Substitutions in a minibinder against a Planctomycetia protein

The target is the gamma-butyrobetaine hydroxylase-like N-terminal domain-containing protein from Planctomycetia.

Target sequence: MTPADIQADRPNRTLKIEWSDGQTGSVDFWSLRVSCRCARCISEHTDERILNPDDVPRDVSIDSMELVGGYAIKIRWTDGHDTGLYTWEHLREATIAG

Starting binder, the first baseline: SMKEKQAYLKYLVRQFRIAAEAAVKKYNADVEQMRITIGLFENNLQAAVNKGATKKEMKAFYDKFLDKYIEKVSQ

All structures and binding outcomes here are computed predictions, not measurements.

Problem: What happens when the binder changes I to T at position 36, G to N at 39, L to A at 40 and K to M at 72?

Solution: Predicted affinity decreases sharply, and the variant cannot be placed reliably. In the baseline, I36 and L40 on helix 2 both touch target L67, while K72 forms a salt bridge with target D5. Losing hydrophobic bulk probably hurts, but no single substitution can be blamed.

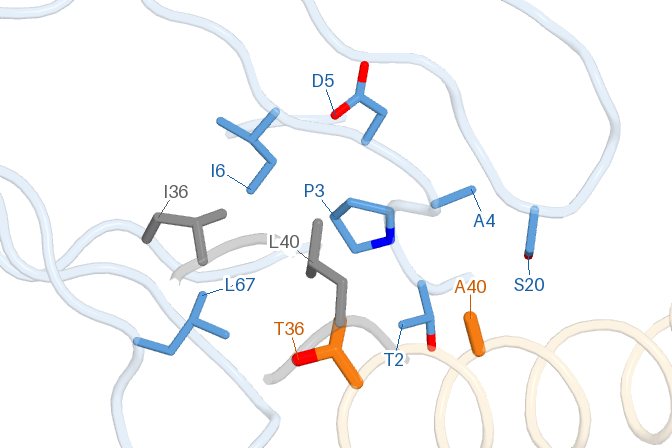
L to A at position 40 and I to T at 36 are overlaid on the earlier pose near target P3, I6 and L67, with old side chains gray, new ones orange and target residues blue. These views use one predicted model apiece and draw its polar contacts as dashes; a bond that most other predictions lack is treated as absent in the text.

Problem: What does G to W at position 39 do?

Solution: Predicted affinity decreases greatly, with no dependable pose. The binder's glycine only grazes target L67, and a bulky indole may not fit there.

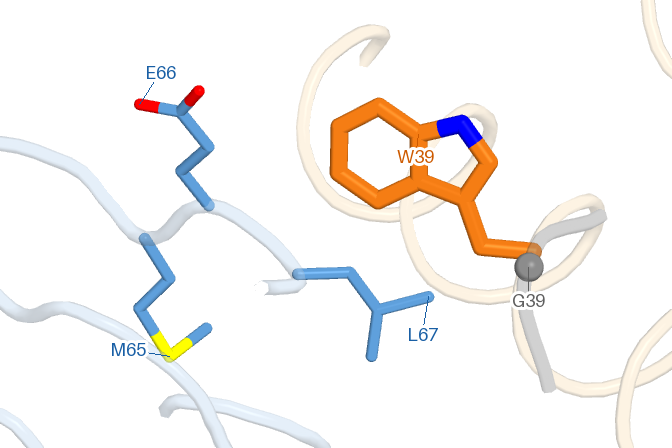
G to W at position 39, near target M65, E66 and L67.

Problem: How does E to V at position 32, in helix 2, fare?

Solution: A large decrease in predicted affinity follows. Glutamate pairs with target R10, rests against S64 and hydrogen-bonds to the M65 backbone. Valine's side chain can make neither polar contact, which may be why the binder shifts pose, leaving V32 just brushing target P3.

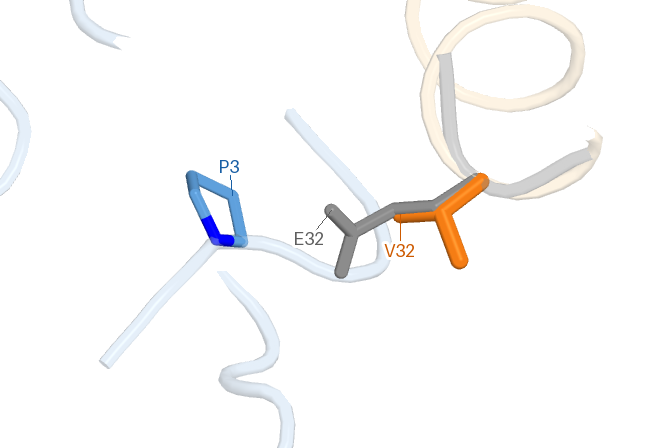
E to V at position 32, near target P3, with the old binder overlaid on the new pose.

Problem: What follows from G to Y at position 39?

Solution: Predicted affinity decreases steeply. Tyrosine reaches target L67 and G70 and hydrogen-bonds to the G70 backbone, so the contacts do not explain the loss. Crowding is possible, as with tryptophan.

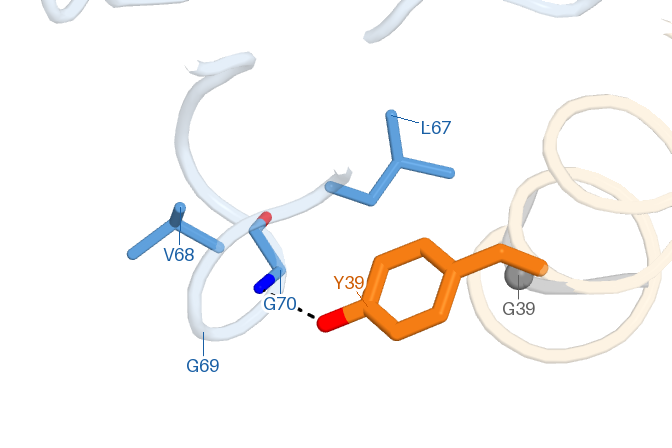
G to Y at position 39, beside target L67 through G70.

Problem: What is the effect of L to M at position 40?

Solution: This step greatly decreases predicted affinity. Leucine lies against target P3, D5, I6 and L67, whereas methionine trades D5 for A4 and W88. Both are hydrophobic, so leucine's branched shape may fit better than a flexible chain.

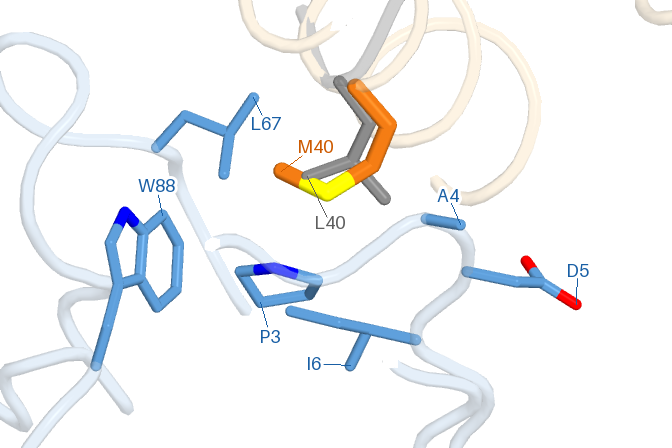
L to M at position 40, among target P3, A4, I6, L67 and W88.

Problem: How does E to Q at position 32 compare with the baseline?

Solution: Predicted affinity decreases. Glutamine keeps the contacts with target S64 and the M65 backbone but loses the R10 salt bridge. Charge appears useful here, and the surviving contacts may explain why the loss is smaller than with valine.

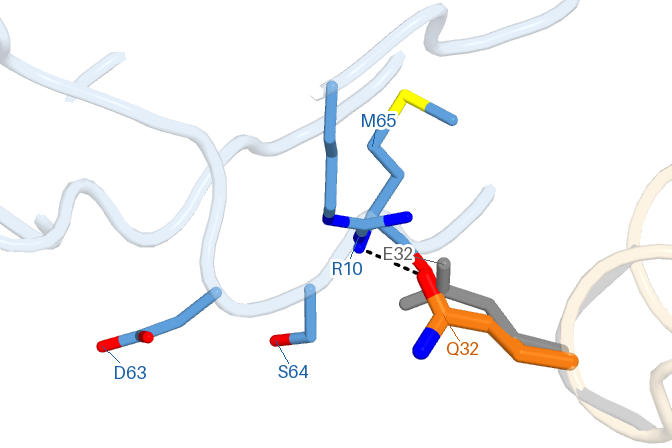
E to Q at position 32, near target R10, S64 and M65.

Problem: What about E to I at position 32?

Solution: Predicted affinity decreases sharply. The pose changes, and glutamate's contacts give way to a faint touch on target T2 and P3. Together with valine, this suggests the site disfavors nonpolar, beta-branched side chains.

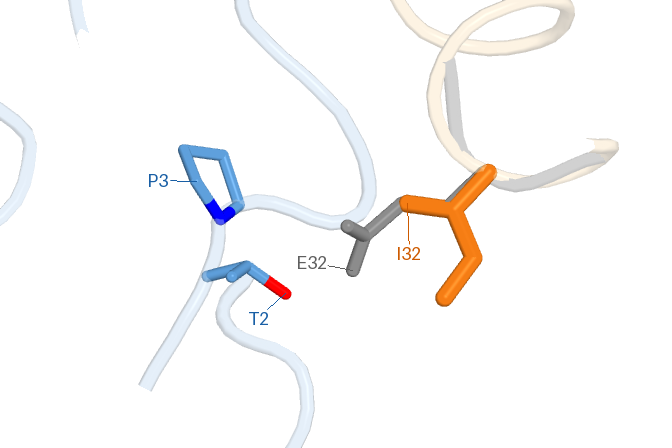
E to I at position 32, near target T2 and P3, with the old binder overlaid on the new pose.

Problem: What does N to G at position 28, in a binder loop, do?

Solution: Predicted affinity increases, and the substitution joins the baseline. Neither residue steadily touches the target, so contacts offer no explanation. Glycine may ease the turn leading into helix 2.

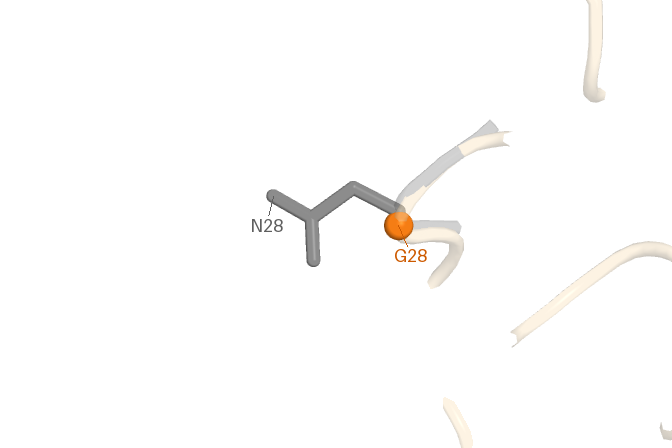
N to G at position 28, with no target residue nearby.

Problem: What results from combining A to K at position 7, I to K at 18, D to W at 30 and K to F at 72?

Solution: The combination increases predicted affinity, and all four are carried forward. Binder positions 7 and 18, in helix 1, make no steady target contact before or after. Loop residue D30 has none either, but W30 lies against target A8, R10, I62 and M65, plausibly burying nonpolar surface. In helix 3, position 72 exchanges its salt bridge with target D5 for contact with Q7.

Elsewhere, binder Q33 gains a hydrogen bond to the target A8 backbone, E32 loses its bridge to target R10, and L40 leaves target P3. This step alone cannot assign credit.

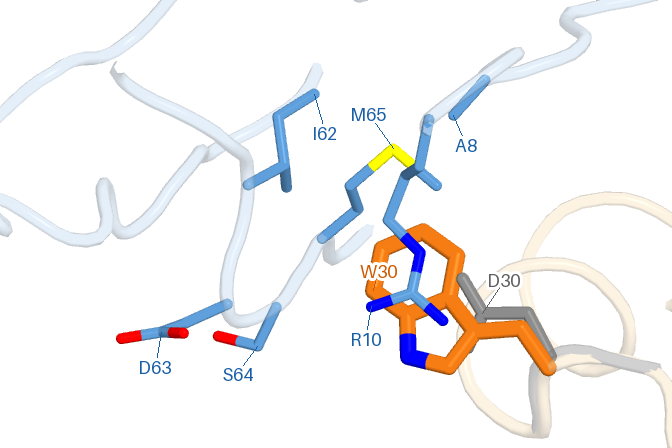
D to W at position 30, near target A8, R10, I62 and M65, with the old binder overlaid on the new pose.

Problem: How does F to L at position 72 fare?

Solution: Predicted affinity is about the same, and F72 stays. Both side chains touch target Q7, so the aromatic ring seems dispensable.

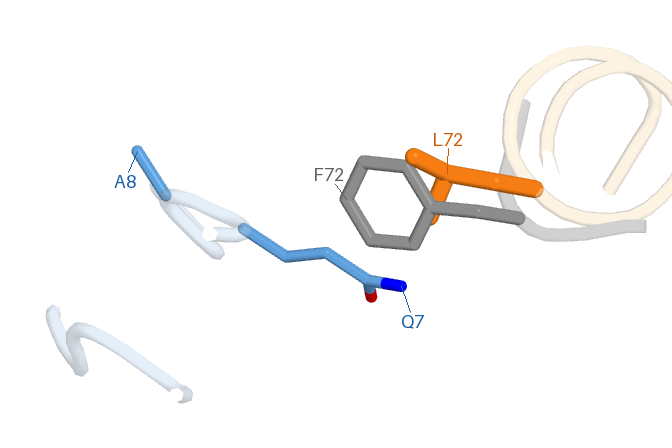
F to L at position 72, beside target Q7 and A8.

Problem: What is the effect of E to D at position 32?

Solution: An increase in predicted affinity puts D32 in the baseline. Going into this step, glutamate's only steady contact is target S64. Aspartate keeps it and hydrogen-bonds to the M65 backbone, while binder Q33 moves from target Q7 to M65. The shorter acid may sit better now that W30 is nearby.

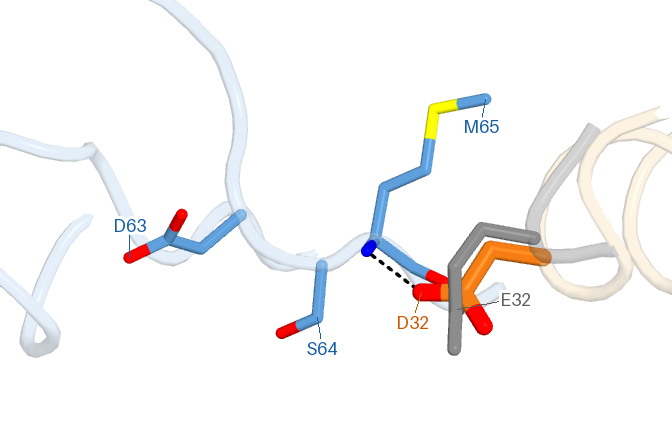
E to D at position 32, near target D63, S64 and M65.

Problem: What happens with D to Q at position 32, Q to V at 33, I to M at 36 and L to P at 40?

Solution: Predicted affinity decreases greatly, and no reliable pose emerges. The replaced residues hydrogen-bond to the target backbone at I6, A8 and M65 and cover L67. Proline may distort helix 2, and valine lacks glutamine's amide, but their effects cannot be separated from the others.

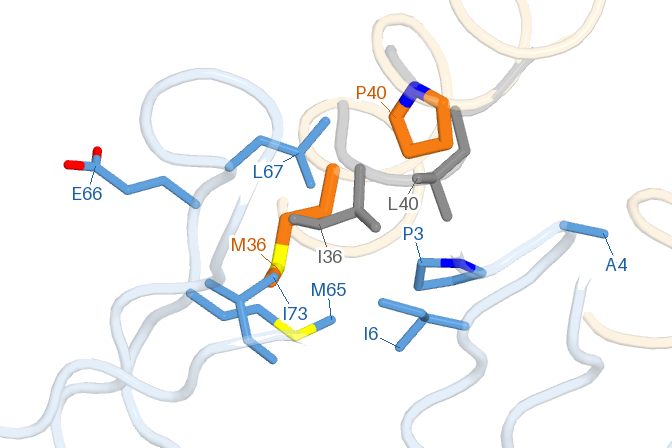
I to M at position 36 and L to P at 40, overlaid on the earlier pose near target I6, M65 and L67.

Problem: What does K to R at position 3 do?

Solution: Predicted affinity is essentially unchanged, so K3 stays. This helix 1 substitution preserves charge, and neither residue steadily contacts the target.

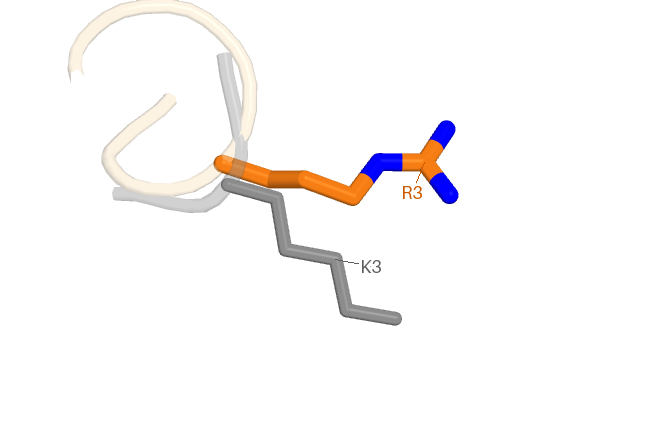
K to R at position 3, with no target residue nearby.

Problem: What follows from W to D at position 30?

Solution: Predicted affinity decreases steeply. Aspartate forms a salt bridge with target R10 but gives up tryptophan's spread across R10, I62, S64 and M65. Binder Q33 also slips from target M65 to Q7. This reversal isolates W30 as an important contributor and suggests that covering the patch is worth more than an ion pair.

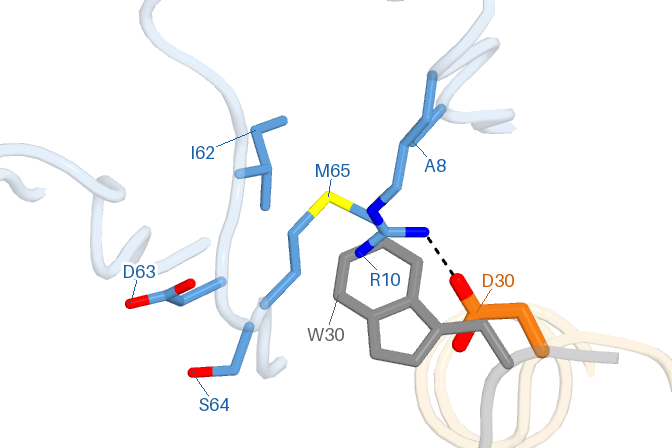
W to D at position 30, near target R10, I62, S64 and M65.

Problem: How do W to K at position 30, T to K at 37, L to F at 40 and K to G at 68 fare together?

Solution: They bring a large decrease in predicted affinity. Binder K37 pairs with target D5 and hydrogen-bonds to Q7, where threonine only skimmed D5 and I6. Binder F40 adds target P3 and A4, and D32 pairs with target R10. However, K30 replaces tryptophan's broad contact with a like charge beside target R10, and G68 loses the bridges to target D5 and E18. These losses probably outweigh the added contacts, though none is isolated.

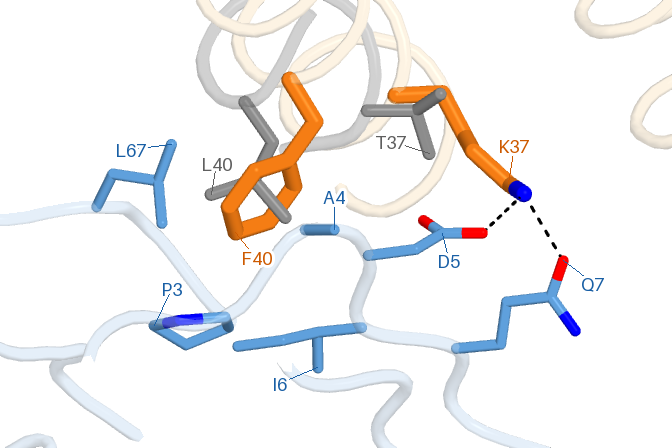
L to F at position 40 and T to K at 37, near target P3 through Q7 and L67.

Problem: What is the effect of Q to N at position 33?

Solution: Predicted affinity decreases. Glutamine hydrogen-bonds to the target backbone at I6 and A8 and touches M65. Asparagine keeps the A8 bond and rests against Q7 and A8, but seems too short to reach I6 as well. New contacts from binder W30 to target A8 and from T37 to target Q7 apparently do not compensate.

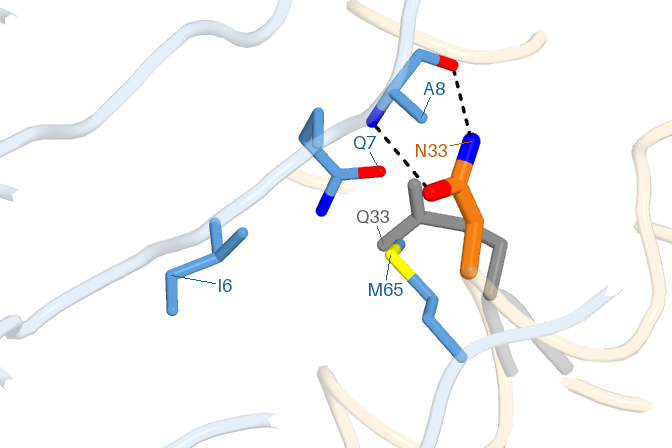
Q to N at position 33, near target I6, Q7, A8 and M65.

The best design carries A to K at position 7, I to K at 18, N to G at 28, D to W at 30, E to D at 32 and K to F at 72. Its predicted affinity is far above the starting binder's, and its interface is modelled with confidence.

Final binder: SMKEKQKYLKYLVRQFRKAAEAAVKKYGAWVDQMRITIGLFENNLQAAVNKGATKKEMKAFYDKFLDKYIEFVSQ

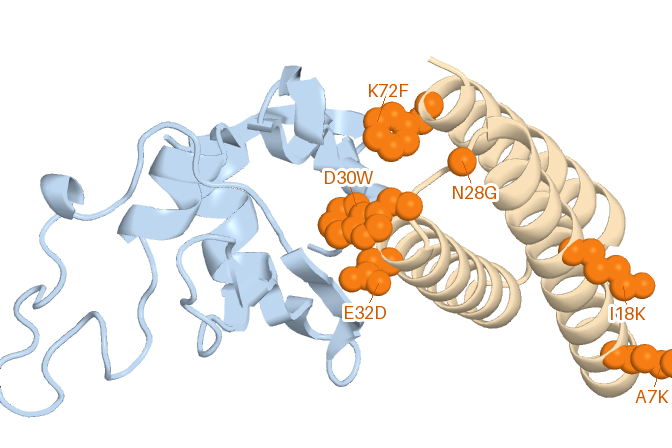
The final complex, with the target pale blue, the binder pale orange and substituted side chains as orange spheres.

The predictions favor a binder with tryptophan at position 30 covering target R10, I62, S64 and M65. Beside it, they favor a short acid at 32 and glutamine at 33, both hydrogen-bonding to the target backbone. Binder I36, never varied alone, and L40 supply branched hydrophobic contact around target L67, and glycine is preferred at 28 and 39. On helix 3, K68 pairs with target D5 and E18, while either phenylalanine or leucine at 72 suits target Q7. The predictions argue against charged replacements at 30, nonpolar branched residues at 32, a shorter amide at 33, large aromatics at 39 and methionine at 40.